# Reading a minibinder's interface with a bacterial phosphoesterase

A methionine in a loop stood out at the binding site of the target, a bacterial phosphoesterase: four hydrophobic side chains of the starting 65-residue minibinder gathered around it. All structures and binding effects described here were computed, not measured in a laboratory.

Target sequence: MKIAVISDTHMGTPSEWLDQVYTTWLAPADILVHCGDITSPATWSYFMQHDNFFCVRGNCDWDPQLVDQLSPMISTQIGDLTLGVTHGWGPRSHVAYTVAEAFGPGYDLVCYGHTHRRDWSRLGGVQLVNPGSLGESHSLAIVTVAEDGDMDCEFIDAG

Starting binder sequence: QVDFEGLIFLEEFEVDGEVFLLYEPEDDEDYDWAFVYIEQEGDDYFAVFIDNGEVYRVEVDWQPQ

The two are predicted to dock like this:
Amino acid sequence: MKIAVISDTHMGTPSEWLDQVYTTWLAPADILVHCGDITSPATWSYFMQHDNFFCVRGNCDWDPQLVDQLSPMISTQIGDLTLGVTHGWGPRSHVAYTVAEAFGPGYDLVCYGHTHRRDWSRLGGVQLVNPGSLGESHSLAIVTVAEDGDMDCEFIDAG
Amino acid sequence: QVDFEGLIFLEEFEVDGEVFLLYEPEDDEDYDWAFVYIEQEGDDYFAVFIDNGEVYRVEVDWQPQ
Repeated sequence: MKIAVISDTHMGTPSEWLDQVYTTWLAPADILVHCGDITSPATWSYFMQHDNFFCVRGNCDWDPQLVDQLSPMISTQIGDLTLGVTHGWGPRSHVAYTVAEAFGPGYDLVCYGHTHRRDWSRLGGVQLVNPGSLGESHSLAIVTVAEDGDMDCEFIDAG
Repeated sequence: QVDFEGLIFLEEFEVDGEVFLLYEPEDDEDYDWAFVYIEQEGDDYFAVFIDNGEVYRVEVDWQPQ
């Protein structure tokens, strides 16, 4: 199973570049996760074309439509995988610790953003992924989950 | 509806049976969030903060809806 993880898009409207990123890396994934700061309803509506799209609200998602539709946190089950998603909060040097503590060791994978910095680490028994910023750094992550539950992460520089 | 000095309440939400309260600072122009979750001990409720890697609890007058 492949999980495409993106965050911090900070885009007013979808672009031709975003279409290329979506077609190449996001559409082929079984699951698409956006960790917040999508910032515009147009970009949110664009990603909804993915059959298995999960999106949380980040601290920059002020549009009333996003506030109404997006939760600050998601907890979901995908097969045997317990998945948590949140944007992250607090001092940037501590966001990973804050997120890991908020979900806890009952979660197999927690996806977060906010820091605009890539992360693939285990803290407090939780595997964390931060894809970096799609908008600022053209960064995304592909997490591959094997049948036995082993996980690998590839970070992509989407050009 | 739990109030803290210097914080503006935004919303209450529930994830996996845990209740969270979302706030933002009154005077912070960076629009950073503060999350507080609710713990129950007997008949008492506590607001639990995760702040700068430190955890502290304060008893609150919160009730289930």

That methionine was M73, and its binder partners were F13, V15, F20 and F35, spread over three strands. Each candidate carried one substitution in the parent sequence, meaning the best binder up to that point, and was compared with it.

## F35->N

When F35->N was applied, binding to the target was predicted to weaken. In the binder's third strand, F35 had rested against target P72, M73 and W89. The asparagine candidate could not be placed reliably, so its contacts were unknown, but a small polar amide was presumably a poor match for three largely nonpolar neighbours. F35 stayed.

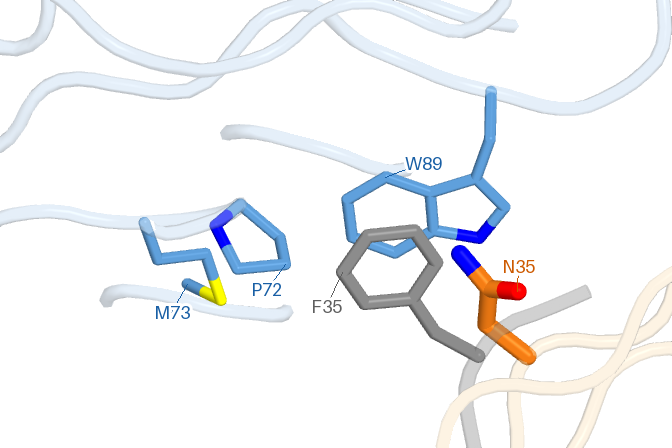
F35->N is overlaid on the parent's pose, with the old side chain gray, the new one orange, and target P72, M73 and W89 blue. Here and below, any dashes link polar atoms that lie close in one sampled model; the text counts only contacts that most of the models share.

## I50->V

When I50->V was introduced into the parent sequence, predicted binding held about steady. I50, in the binder's fourth strand, had lain against T98, E101 and A102 on a target helix. The candidate's pose was uncertain, although the outcome suggested that the one carbon by which isoleucine exceeds valine mattered little. The parent sequence was kept.

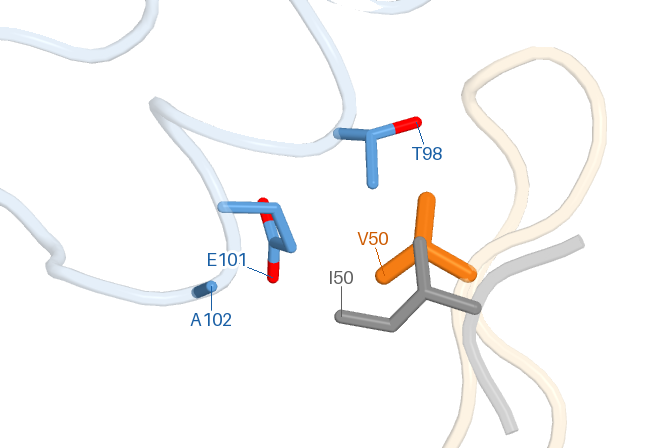
I50->V is shown beside target T98, E101 and A102.

## F35->P

Candidate F35->P was classed as affinity-lowering in the predictions. It gave up the ring that had met target P72, M73 and W89, and no dependable pose emerged. Proline offers little reach, lacks a backbone NH and restricts backbone angles, so it may have disturbed the third strand as well as removing packing. It was not carried forward.

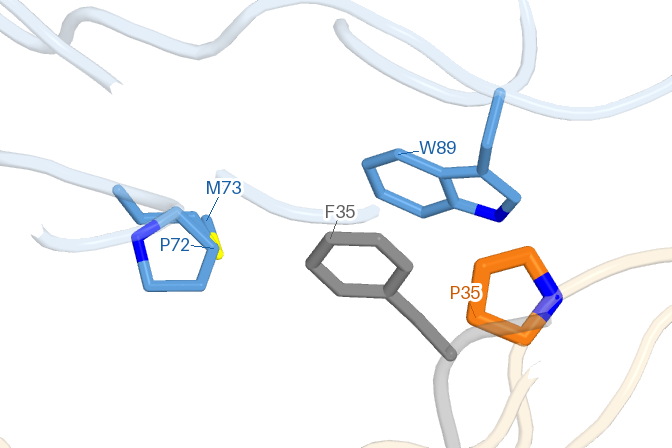
F35->P is laid onto the parent's pose near target P72, M73 and W89.

## G53->Q

G53->Q probably made little difference to modelled binding. The glycine, in a binder loop, had only grazed target H94. Glutamine reached both H94 and Y97, and the binder's neighbouring N52 also settled against H94. Perhaps the cost of ordering a flexible polar side chain offset the extra contact. G53 was retained.

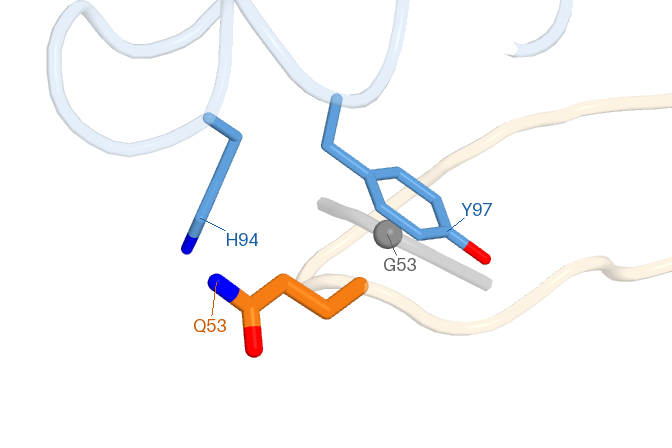
G53->Q appears with target H94 and Y97.

## F20->M

There was reason to expect that F20->M made binding neither stronger nor weaker. F20, in the binder's second strand, had leaned on target M73, and methionine did the same. A flexible hydrophobic chain could apparently stand in for the aromatic ring. The parent sequence kept F20.

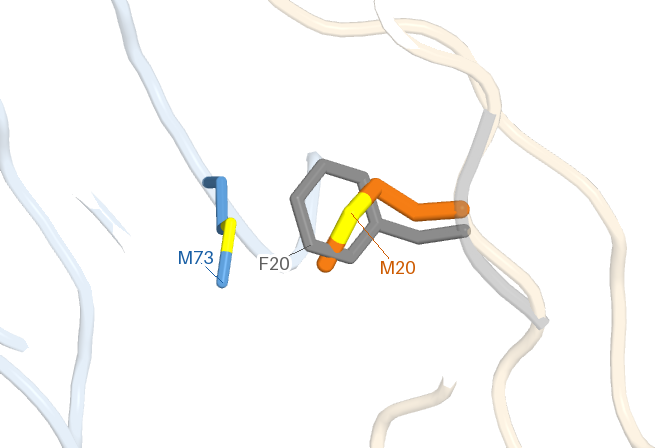
F20->M is drawn next to target M73.

## F13->L

With F13->L applied, the binder's hold on the target was expected to loosen. F13, in the first strand, had covered target P72 and M73, whereas the leucine candidate had no trustworthy placement. Aromatic faces stack well against proline rings and methionine side chains, so hydrophobicity alone may have been insufficient here. F13 stayed.

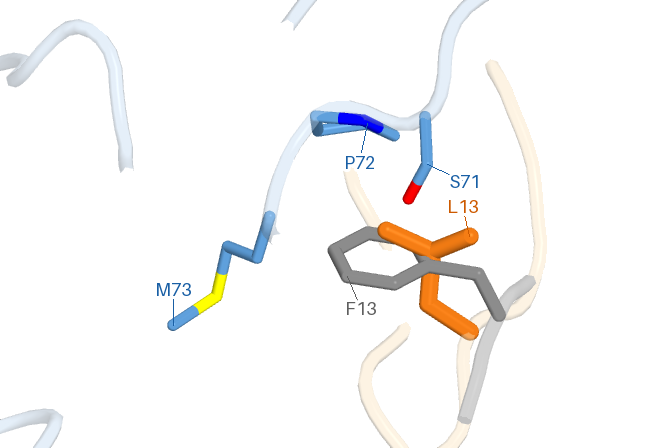
F13->L is superimposed on the parent's pose beside target S71, P72 and M73.

## I50->S

Introducing I50->S into the parent sequence left computed binding about level. Serine is too short and polar to reproduce isoleucine's packing against target T98, E101 and A102, and the pose was too uncertain to show what it did instead. Together with the valine result, this suggested that position 50 made few demands on size or polarity. I50 remained.

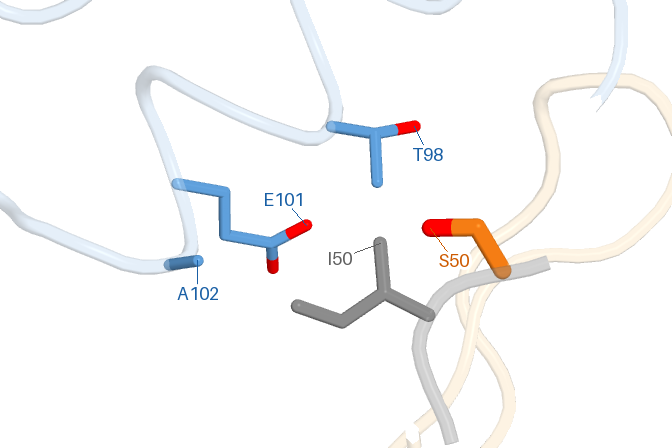
I50->S is shown with target T98, E101 and A102.

## E11->Q

Candidate E11->Q was predicted to be affinity-lowering. E11, in the binder's first strand, had formed a salt bridge with R57 in a target loop. Glutamine has nearly the same shape but no charge, so the lost charge pairing was the likeliest cause, although there was no reliable pose to check it against. E11 was kept.

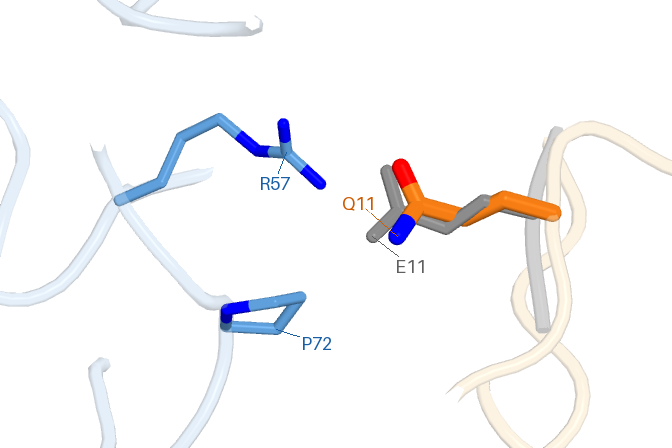
E11->Q is overlaid on the parent's pose near target R57 and P72.

## E18->R

E18->R probably improved binding, according to the model. The glutamate, in the binder's second strand, had made no lasting contact with the target. Arginine formed a hydrogen bond to the backbone of A102 in the target helix.

Arginine is long and ends in hydrogen-bond donors, which suit a backbone carbonyl as a carboxylate cannot. Reversing the charge near target E101 may also have helped. This candidate became the parent sequence.

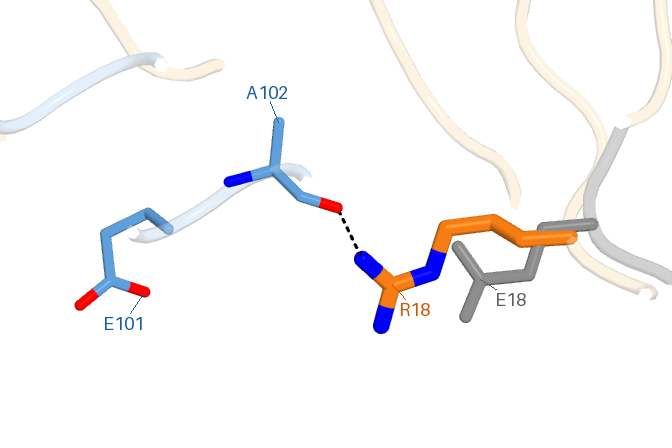
E18->R is drawn beside target E101 and A102.

## R18->L

There was reason to expect that R18->L made binding weaker. The hydrogen bond to the backbone of target A102 disappeared, and leucine found no steady partner. Neither glutamate nor leucine can normally donate a side-chain hydrogen bond, which supported the inference that this position benefited from a donor with reach. R18 stayed.

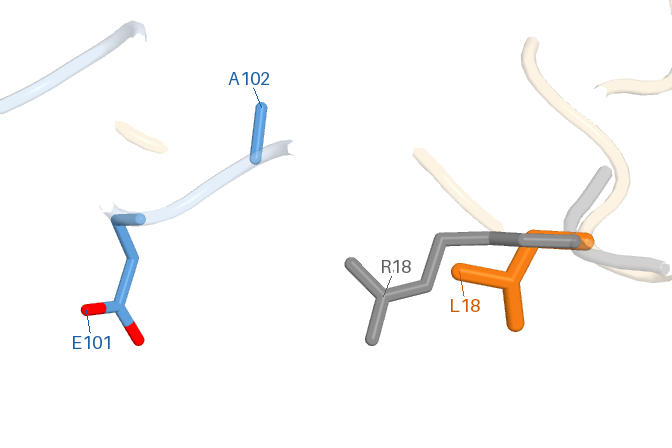
R18->L appears alongside target E101 and A102.

## W33->K

When W33->K was applied, binding was predicted to weaken. From a binder loop, W33 had spread across target R57, G58, N59 and P72. Lysine lost those contacts and lay against target W62 instead. A narrow chain probably could not replace the broad indole surface, and its positive charge may have been unwelcome near R57. W33 was retained.

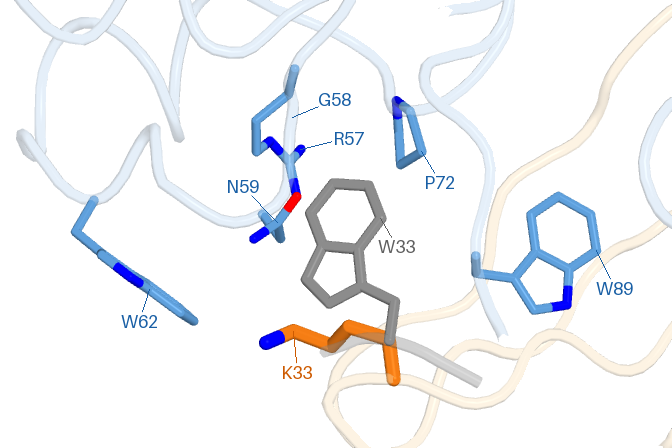
W33->K is shown among target R57, G58, N59, W62, P72 and W89.

## F35->I

When F35->I was introduced into the parent sequence, predicted binding improved. Phenylalanine had touched target P72, M73 and W89. Isoleucine packed against only W89, but also made a backbone hydrogen bond with it. Elsewhere, binder R18 gained a hydrogen bond to the backbone of target F103.

Isoleucine is hydrophobic, unlike asparagine, and well suited to a strand, unlike proline. Being more compact than phenylalanine, it may have let the binder settle into a better position for hydrogen bonding. I35 joined R18 in the parent sequence.

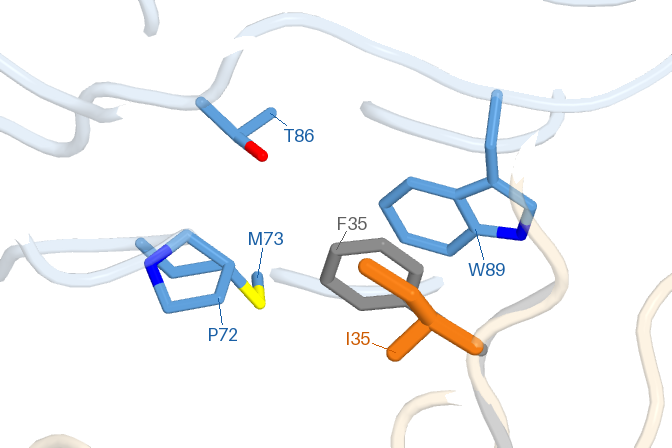
F35->I is drawn with target P72, M73, T86 and W89.

## F20->H

Candidate F20->H came out of the calculation as affinity-lowering. Histidine still lay against target M73, but binder R18 lost its bond to the backbone of target F103. Since methionine had been tolerated in an earlier parent, position 20 seemed to need nonpolar character more than a ring. F20 stayed.

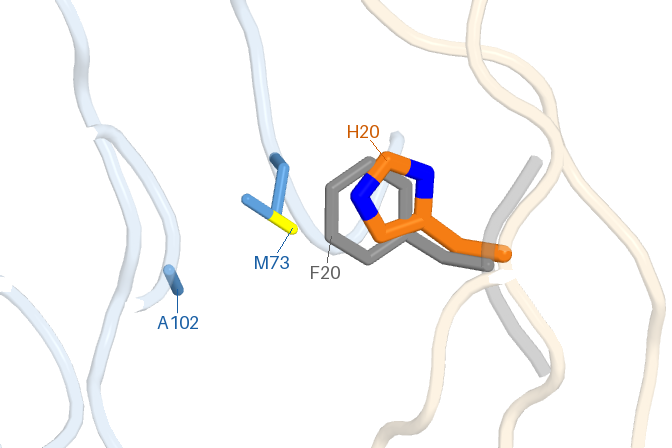
F20->H appears next to target M73 and A102.

## D16->F

D16->F probably impaired modelled binding. D16, in a binder loop, had been hydrogen-bonded to target Y107 in the starting design, but in this parent it only brushed S75 and Y107. Phenylalanine packed against Y107 and binder I35 gained contact with target M73, while binder R18 lost its bond to the target's F103 backbone. The bulky ring may have suited the loop poorly or shifted its neighbours. D16 was kept.

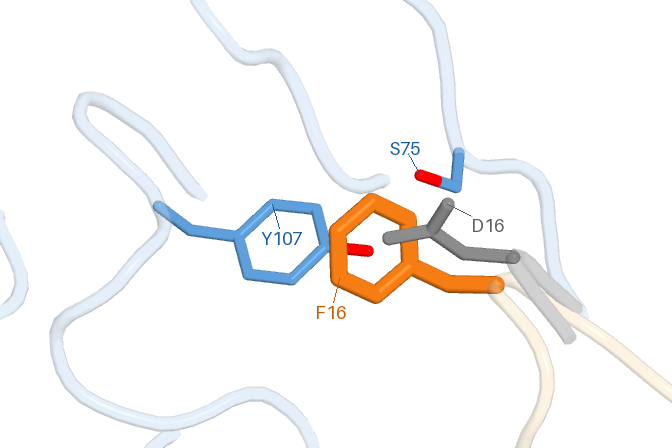
D16->F is shown beside target S75 and Y107.

## Y31->G

There was reason to expect that Y31->G left binding much as it was. The tyrosine, in a binder loop, had rested on target W62, whereas glycine merely skimmed N59. Binder D32 also lost a hydrogen bond to target H114. These losses did not explain the level outcome, unless both contacts contributed little. Y31 remained in the parent sequence.

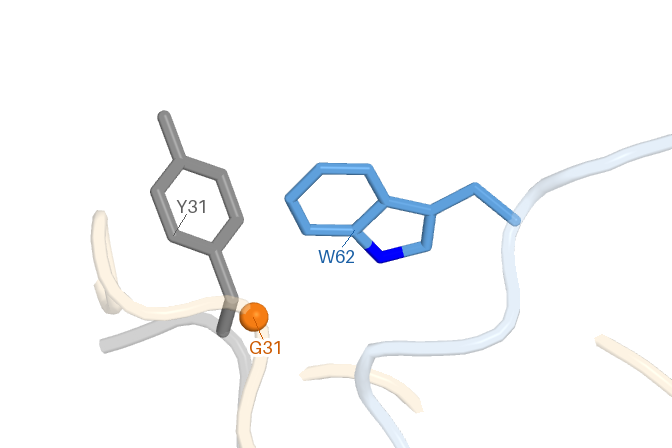
Y31->G is drawn near target W62.

## Y37->W

With Y37->W applied, contact with the target was expected to strengthen. Y37, in the binder's third strand, had scarcely reached target E101 and A102. Tryptophan packed against both, while binder I50 gave up its contact with A102.

The larger ring probably filled space between strand and helix, covering the alanine methyl group and the nonpolar stem of the glutamate. W37 was carried forward with R18 and I35.

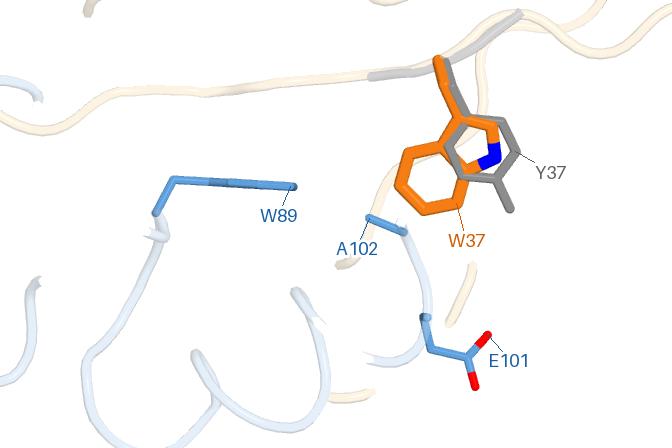
Y37->W appears with target W89, E101 and A102.

## D16->N

When D16->N was introduced into the parent sequence, computed binding held roughly steady. Aspartate had lightly touched target S75 and Y107, and asparagine formed a hydrogen bond to Y107. Binder R18 exchanged its bond to the target's F103 backbone for one to the E101 backbone. Binder F20 gained contact with target A102, and binder V15 lost contact with target I74.

These changes may have balanced out. They also cautioned against blaming the lost F103 bond alone for the F20->H and D16->F outcomes. D16 stayed.

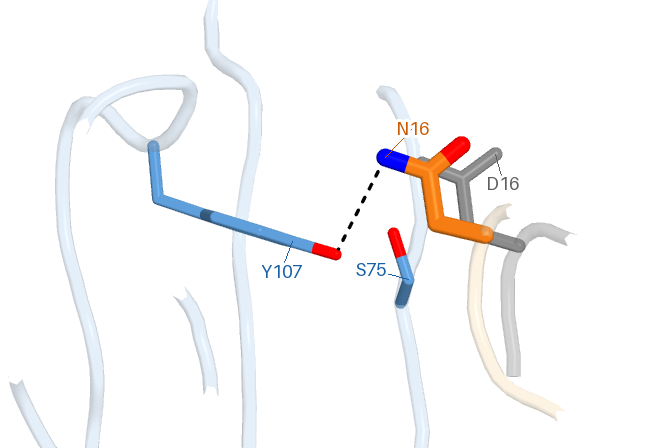
D16->N is shown next to target S75 and Y107.

## I50->T

Candidate I50->T was predicted to be affinity-preserving. In this parent, I50 lay against target Y97, T98 and E101. Threonine kept the packing with Y97 and E101 and formed a hydrogen bond to T98, while binder G53 gained a backbone hydrogen bond with Y97. New hydrogen bonds often just replace bonds to water, which may be why threonine, like valine and serine, changed little. I50 was retained.

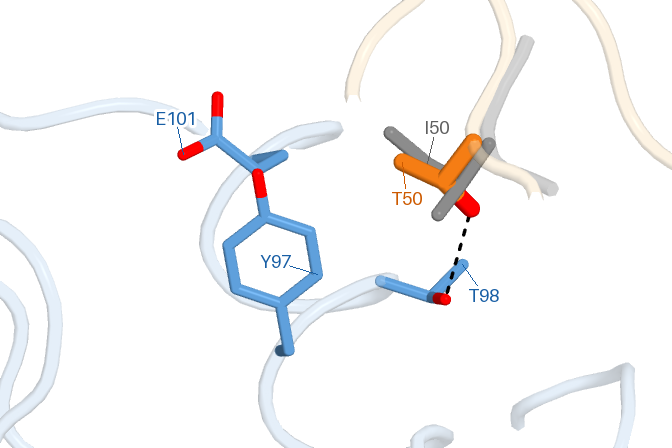
I50->T is drawn beside target Y97, T98 and E101.

## The design with E18->R, F35->I and Y37->W

The best design overall combined these three substitutions. Its predicted binding was far better than that of the starting design, and its interface was modelled with confidence.

Final binder sequence: QVDFEGLIFLEEFEVDGRVFLLYEPEDDEDYDWAIVWIEQEGDDYFAVFIDNGEVYRVEVDWQPQ

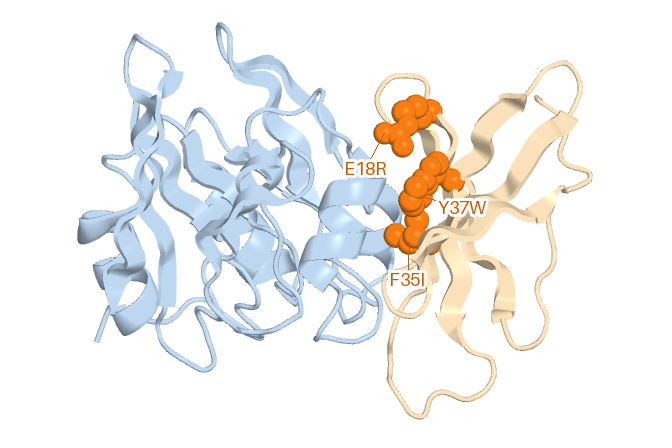
The whole final complex is shown with the target pale blue, the binder pale orange, and the side chains from E18->R, F35->I and Y37->W as orange spheres.

## What this target wanted from a binder

Around target P72, M73 and W89, the predictions favored hydrophobic side chains of particular shapes: an aromatic ring at binder position 13, phenylalanine or methionine at 20, and a compact, strand-friendly isoleucine at 35. Near target R57, they favored a negative charge at binder position 11 and a broad tryptophan at 33. At the target helix, they favored arginine at binder position 18, donating hydrogen bonds to the backbone of A102 and F103, and tryptophan at 37, covering E101 and A102.

Binder positions 31, 50 and 53 tolerated the substitutions tried, and position 16 accepted either aspartate or asparagine. Additional contacts at these positions brought no clear predicted gain.

The predictions argued against neutralizing binder E11, replacing the rings at 13 and 33 with leucine and lysine respectively, and placing asparagine or proline at 35. They also disfavored histidine at 20, a bulky phenylalanine at 16, and side chains at 18 that could not donate a hydrogen bond.